A minibinder against an alphaproteobacterial carrier domain-containing protein

The starting design is a helical binder of 68 residues: SIEKRLRRVARMIDFTEAFVRFEEKMLEFYESVGDKEMAEKTRRQIIGLEGLIDERTDEYMELEAQLN

Its target is a carrier domain-containing protein from Alphaproteobacteria, possibly a single domain of it: MTEEEIREKIFDIIAKEARIDRGTLTLESKLEDLKIESLDMVQILFGIEDAFDVYVPQDDQSFKLATLKDVVDGVKRLVAAKQQSA

Co-folded model of the target and the binder:
Amino acid sequence: MTEEEIREKIFDIIAKEARIDRGTLTLESKLEDLKIESLDMVQILFGIEDAFDVYVPQDDQSFKLATLKDVVDGVKRLVAAKQQSA
Amino acid sequence: SIEKRLRRVARMIDFTEAFVRFEEKMLEFYESVGDKEMAEKTRRQIIGLEGLIDERTDEYMELEAQLN
């Protein structure tokens, strides 16, 4: 998958689970500014794990305060690590 | 596969429980500083998260039954 494909998929998941207009999301968007509550965040994490077949470390508290760029970069790292290990 | 789905549901339960523990700490903080509005919002989040745990636990049991 390309970086752009990963970004597009993550934005789709976030928009779907948090019920946000996809068109308002940018790489500079902060998760806290999107008013994503804990319940929606859990749904987003589960959706990402399911969509990319990866395991997101649950002790990463920076994920809760991240920008969407940080989320995309983190998933890129997980996908790359999976491909190298597989 | 059902086994893969079981593992993801179990992880979702674990994630949700971690968020409950976080929100419980935030509730303690808001109560300690007297922020009743945020305390009430935090209580509602905990209830929602616990409901999600219950729903995913039911899903886990249903999937587990399909493995036998």

Binder helix 1 lies across a hydrophobic patch formed by the target's Val42, Leu45 and Phe46, and directs basic side chains toward the target's acidic Glu49, Asp50 and Asp53. Helix 2 rests near target Leu39. All structures and binding effects described here are computed, not measured. Mutations always refer to the binder, and each design is made from, and compared with, the best so far, called the incumbent.

1. M12K/F19I/M26K/Q45E alters both helices. On helix 1, Met12 and Phe19 cover the target's hydrophobic patch, while Met26 has no lasting partner; on helix 2, Gln45 hydrogen-bonds to target Glu37. With these mutations, predicted binding comes out weaker than for the starting design. No reliable placement emerges. Glu45 may repel target Glu37, and hydrophobic cover is probably lost.

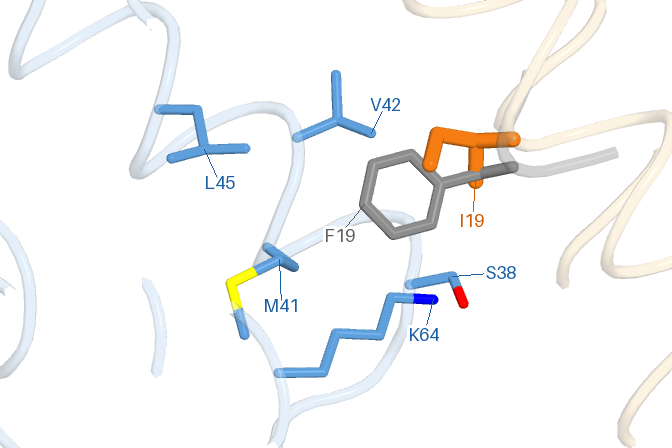
F19I beside target Met41, Val42 and Leu45, with the old side chain gray, the new one orange and target residues blue. Dashes in these pictures mark polar contacts in a single prediction; only those that persist from model to model count as bonds in the text.

2. R11A/F19E/Q45N/L49R replaces Arg11 of helix 1, salt-bridged to target Glu49, and Leu49 of helix 2, resting on target Ser38 and Leu39, along with Phe19 and Gln45. In silico, affinity declines sharply relative to the incumbent. The binding mode is unresolved, but burying charges against nonpolar surface is plausibly costly.

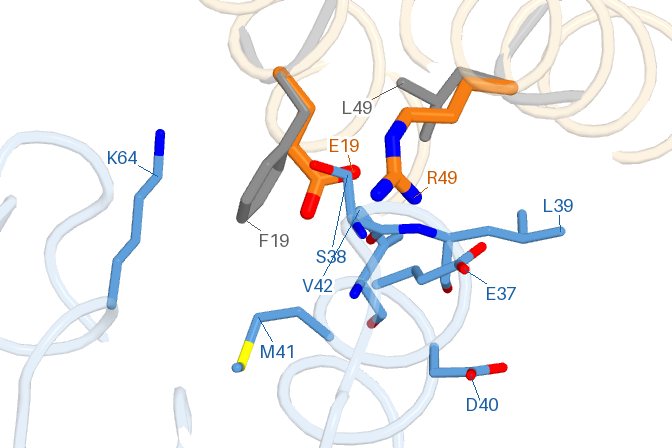
F19E/L49R overlaid on the earlier pose, near target Ser38, Leu39 and Val42.

3. R8Y/F15I/F19L/F22K falls within helix 1. Arg8 pairs with the target's acidic cluster, Phe15 and Phe19 meet target Leu45, and Phe22 grazes target Lys64. This binder is predicted to stick much less well than the incumbent, and finds no dependable pose. Tyrosine cannot supply the charge of Arg8, which may contribute.

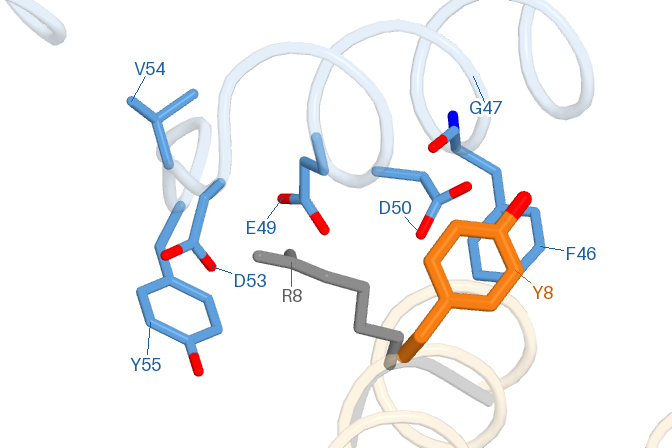
R8Y overlaid on the earlier pose, near target Glu49, Asp50 and Asp53.

4. A18K/F19V changes Ala18, which has no persistent contact, and its neighbor Phe19, which lies against target Ser38, Met41, Val42 and Leu45. The model suggests that the pair leaves affinity higher than before, making this the incumbent. Lys18 just reaches target Gln58, and Val19 brushes target Ser38 and Val42. Less bulk may let the helix settle better, though either mutation could be responsible.

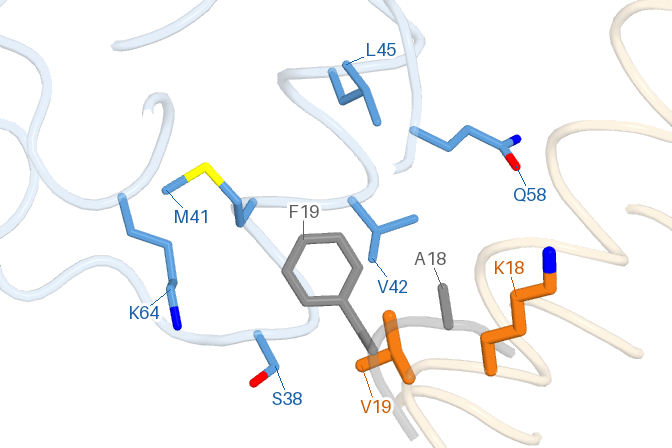
A18K/F19V near target Ser38, Val42 and Gln58.

5. K4R/R8I/E23S/Q45R changes Lys4 and Arg8, both salt-bridged to target Asp53, and Glu23 and Gln45, hydrogen-bonded to target Ser38 and Glu37 respectively. With these mutations, computed binding is far weaker than the incumbent's. The placement is uncertain; polar anchors at both ends of the interface are probably disturbed.

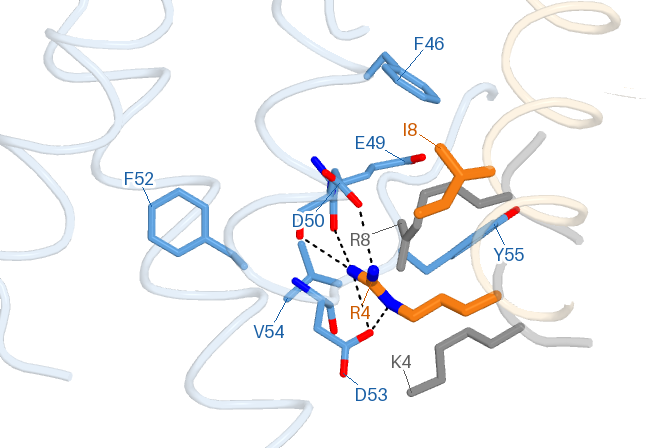
K4R/R8I near target Glu49, Asp50 and Asp53.

6. R5Y/R8Y/R11Y/L52M replaces helix 1 arginines that pair with the target's acidic cluster, plus Leu52 of helix 2, which contacts target Leu39 and Val42. In silico, affinity falls steeply, and no trustworthy complex forms. Removing so much positive charge opposite an acidic surface is a likely cause.

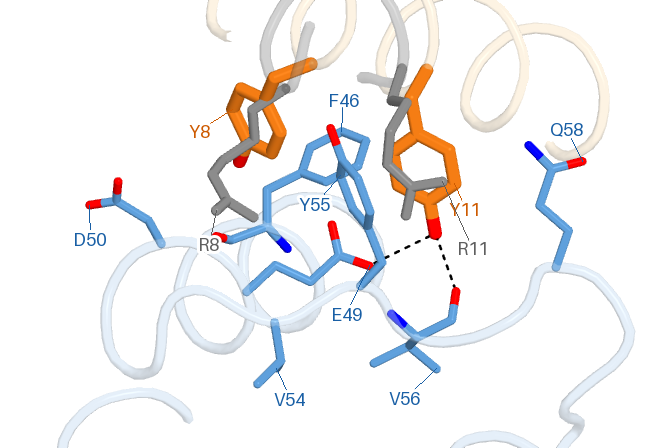
R8Y/R11Y near target Glu49, Asp50 and Tyr55.

7. R11M/M12R/F15Y/R56K changes Arg11, which engages target Glu49, Tyr55, Val56 and Gln58; Met12, on target Phe46; Phe15, on target Val42, Leu45 and Gln58; and the unengaged Arg56 of helix 2. This binder is expected to stick better than the incumbent and replaces it. Arg12 still lies against target Phe46 and adds salt bridges to target Glu49 and Asp50, while Met11 keeps the contact with target Tyr55. Tyr15 and Lys56 also meet target Phe46, although Lys4 loses its salt bridge. Arginine may suit position 12 because its aliphatic stem covers a ring while its tip reaches the acids.

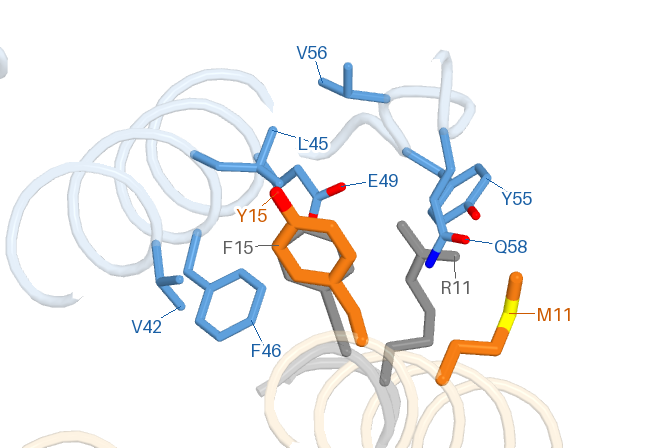
R11M/F15Y near target Leu45, Phe46 and Tyr55.

8. R12Y/E23P/Q45G/L52M removes that arginine, together with Glu23, on target Ser38, and Gln45 and Leu52, both at target Leu39. The model suggests much lower affinity than before and cannot place the binder reliably. Tyrosine forms no salt bridges, and proline and glycine may destabilize the helices.

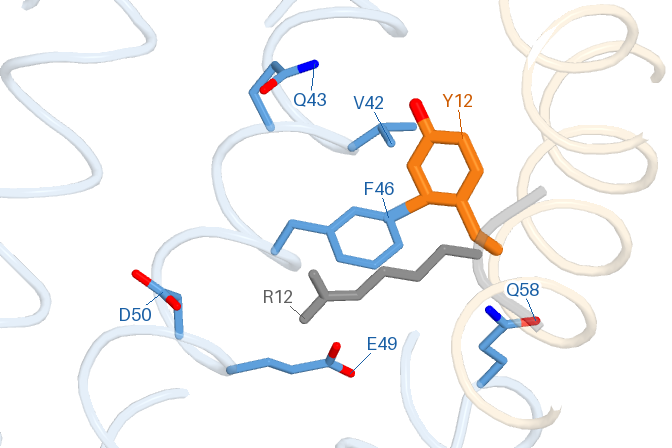
R12Y near target Phe46, Glu49 and Asp50.

9. R8E/E23F reverses the charge of Arg8, paired with target Asp53, and replaces Glu23, hydrogen-bonded to target Ser38. With this pair, predicted binding comes out far weaker. Glu8 finds no stable partner, Phe23 touches target Ser38 without hydrogen bonding, and Gln45 and Lys56 lose contacts. Repulsion between Glu8 and the acidic cluster is a reasonable inference.

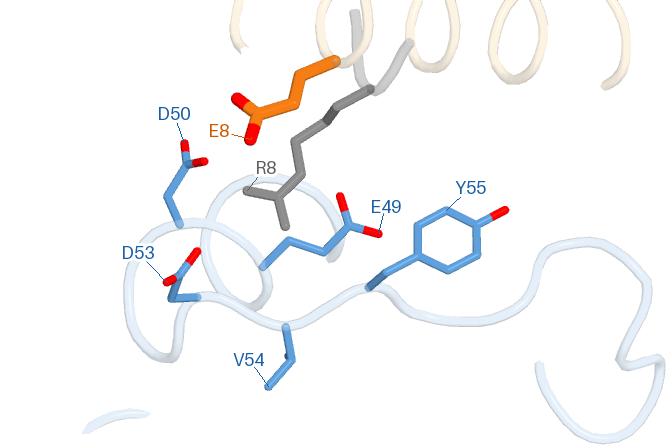
R8E near target Glu49, Asp50 and Asp53.

10. R8N/R12I/Y15M/L49F replaces the salt-bridging Arg8 and Arg12, Tyr15 on the target's hydrophobic patch, and Leu49 at target Leu39. In silico, affinity drops markedly, leaving the binding mode undefined. Neutralizing both arginines probably removes much of the electrostatic attraction.

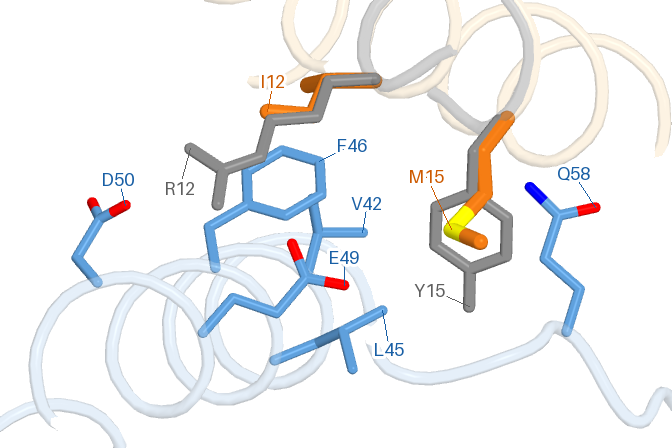
R12I/Y15M overlaid on the earlier pose, near target Leu45, Phe46 and Glu49.

11. M11E/R12Y/E23R/L52K changes Met11, Arg12, Glu23 and Leu52, which touch target Tyr55, Phe46, Ser38 and Leu39 respectively. This binder is predicted to stick far worse than the incumbent, with no credible pose. Likely liabilities include added negative charge near the target's acids and a lysine facing nonpolar surface.

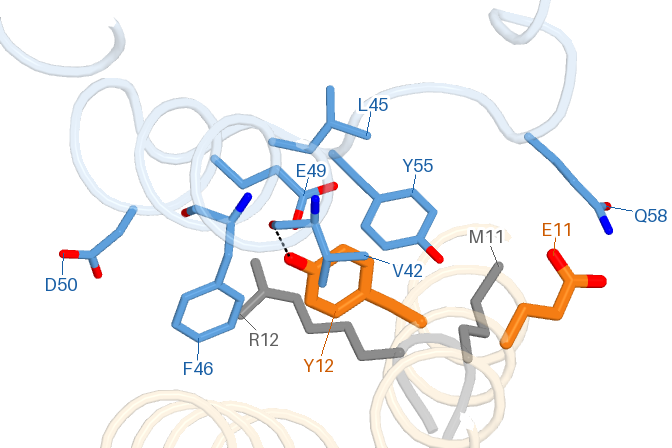
M11E/R12Y near target Phe46, Glu49 and Tyr55.

12. L6M/Y15D/M26K/E28A lies wholly in helix 1, where only Tyr15 of these residues holds the target, at its Leu45, Phe46 and Gln58. The model suggests higher affinity than before, and all four mutations are kept. Asp15 hydrogen-bonds to target Tyr55 and still touches target Gln58; the other three remain unengaged. Arg8 gains contacts with target Glu49 and Asp53, while Arg12 releases target Asp50. A short polar side chain may let the helix seat differently, although its effect is not isolated.

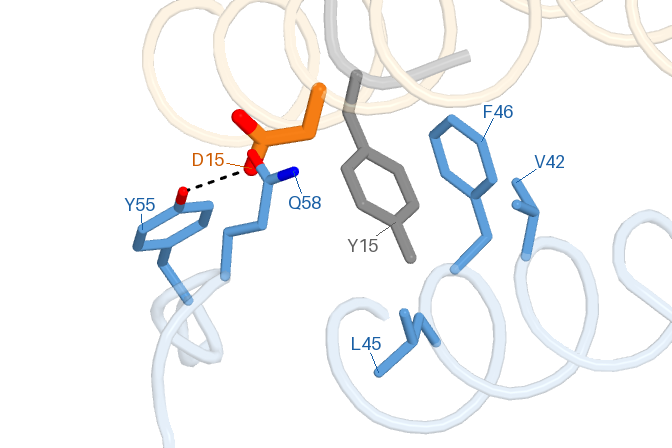
Y15D near target Leu45, Tyr55 and Gln58.

13. E3R/V19A/K25R/E50K shortens Val19, which lies on target Val42, and changes the noncontacting Glu3 and Lys25 of helix 1 and Glu50 of helix 2. With these mutations, computed binding is stronger, giving a new incumbent. Ala19 only skims target Ser38 and Asp60. Arg12 gains a hydrogen bond to the backbone of target Gln58 and Phe22 meets target Gln61, though Glu23 loses its hydrogen bond. Reduced bulk may help, as may extra positive charge against an acidic target.

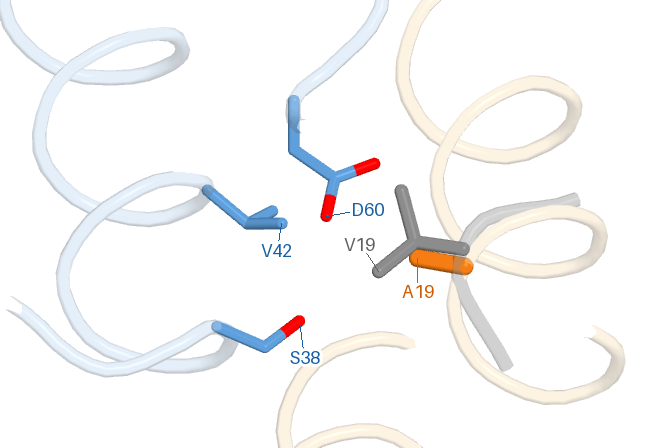
V19A near target Ser38, Val42 and Asp60.

14. K4E/T16D/A19M/F22M alters helix 1 at Lys4, paired with target Asp53; Thr16, on target Val42; the lightly engaged Ala19; and Phe22, on target Gln61. In silico, affinity declines greatly, and the placement becomes doubtful. Both new carboxylates would face unsuitable surfaces, one acidic and one nonpolar, and Met19 may crowd the interface.

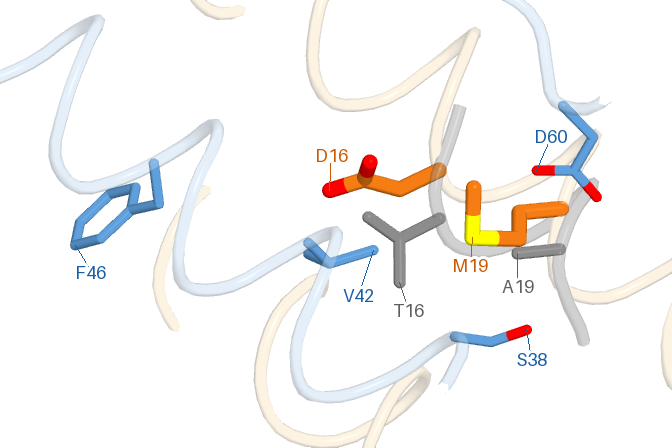
T16D/A19M near target Ser38, Val42 and Phe46.

15. I13L/D15M/E23D/L49F changes Ile13, which grazes target Phe46; Asp15, bonded to target Tyr55; Glu23, on target Ser38; and Leu49, on target Ser38, Leu39 and Val42. This binder is expected to stick much worse than the incumbent. No clear pose results, but methionine cannot reproduce the aspartate's hydrogen bond, and Phe49 may be too large.

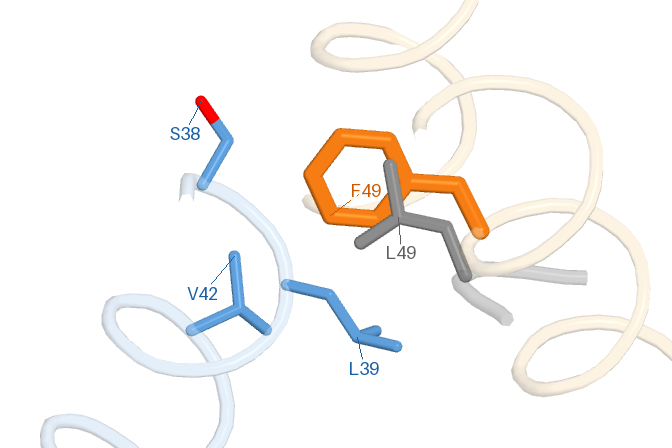
L49F near target Ser38, Leu39 and Val42.

16. M11Y/D15E/A19L/L49F enlarges Met11 and Asp15, both at target Tyr55, and Ala19 and Leu49, both near target Ser38. The model suggests far lower affinity than before. Tyr11 adds contacts with target Glu49 and Val56, Phe49 keeps the leucine's partners, and Leu19 brushes target Val42. However, Glu15 touches target Gln58 instead of bonding to target Tyr55, and Arg12, Phe22 and Glu23 lose contacts. The added bulk may displace the helix.

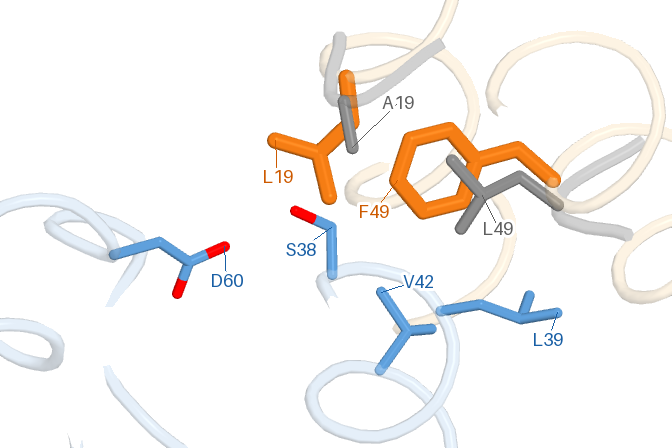
A19L/L49F near target Ser38, Leu39 and Val42.

17. R8E/R12W/F22S/L52V replaces Arg8 and Arg12, which bind the target's acids and backbone; Phe22, on target Gln61; and Leu52, on target Leu39, Val42, Gln43 and Phe46. With these mutations, predicted binding is much weaker and the geometry unresolved. Salt bridges and nonpolar cover are probably lost together.

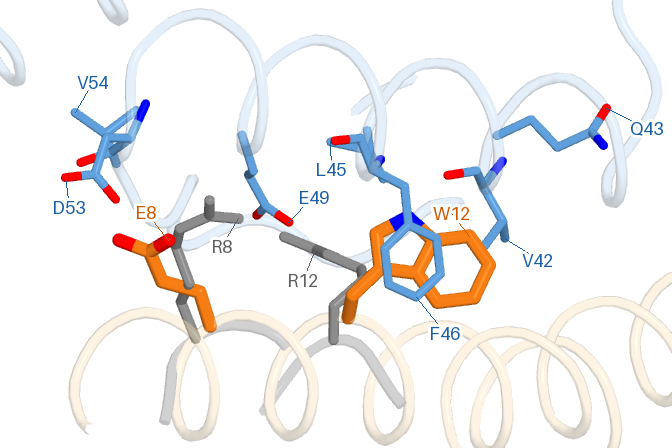
R8E/R12W overlaid on the earlier pose, near target Phe46, Glu49 and Asp53.

18. R5Y/D15M changes Arg5, in marginal contact with target Asp50, and Asp15, hydrogen-bonded to target Tyr55. In silico, affinity falls well below the incumbent's. Tyr5 makes no lasting contact. Met15 settles against target Leu45, Phe46 and Gln58, while Arg12 leaves target Leu45 and regains a salt bridge to target Asp50, and Arg8 loses a backbone hydrogen bond. Methionine may compete with Arg12 for space, though the lost charge of Arg5 could also matter.

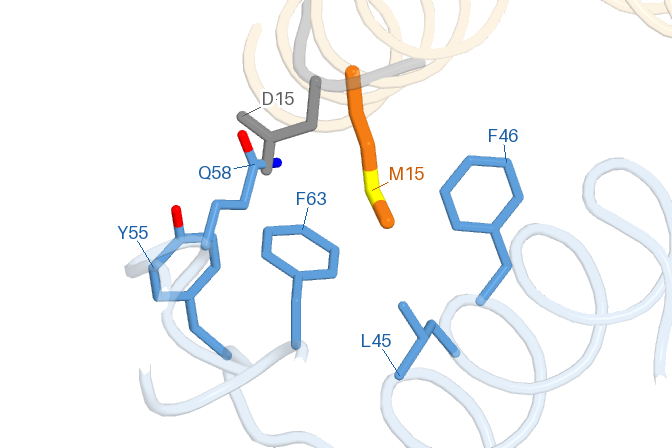
D15M near target Leu45, Phe46 and Gln58.

The best overall is design 13, which accumulates the mutations of designs 4, 7, 12 and 13. It has a confidently modelled interface and is predicted to bind far better than the start: SIRKRMRRVAMRIDDTEKAVRFEERKLAFYESVGDKEMAEKTRRQIIGLKGLIDEKTDEYMELEAQLN

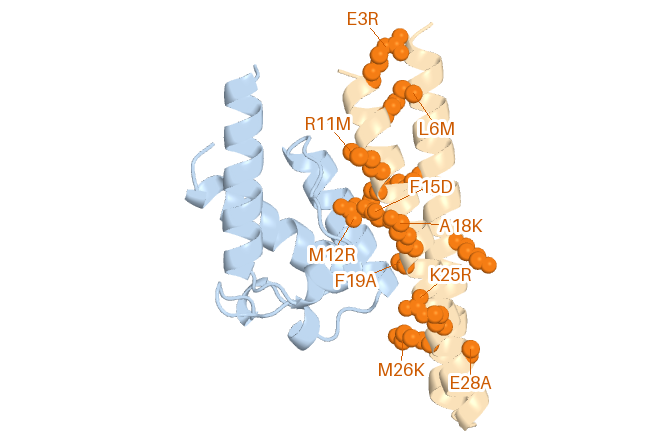
The final complex, with the target pale blue, the binder pale orange and side chains that differ from the start as orange spheres.

Because mutations always come in groups, the preferences at single positions are inferences. The predictions favor arginine at binder positions 8 and 12, supported by Lys4, to engage the target's Glu49, Asp50, Asp53 and nearby backbone. They favor Met11 and a short, hydrogen-bonding Asp15 at target Tyr55, and a small residue at position 19. Leu49 and Leu52 cover target Leu39 and Val42, aided by Thr16 on the latter, while Lys56 lies against target Phe46. At the rim, Phe22, Glu23 and Gln45 meet target Gln61, Ser38 and Glu37 respectively. The predictions disfavor acidic or neutral replacements for the key arginines, charges in place of the helix 2 leucines, methionine at position 15, and added bulk at positions 19 and 49.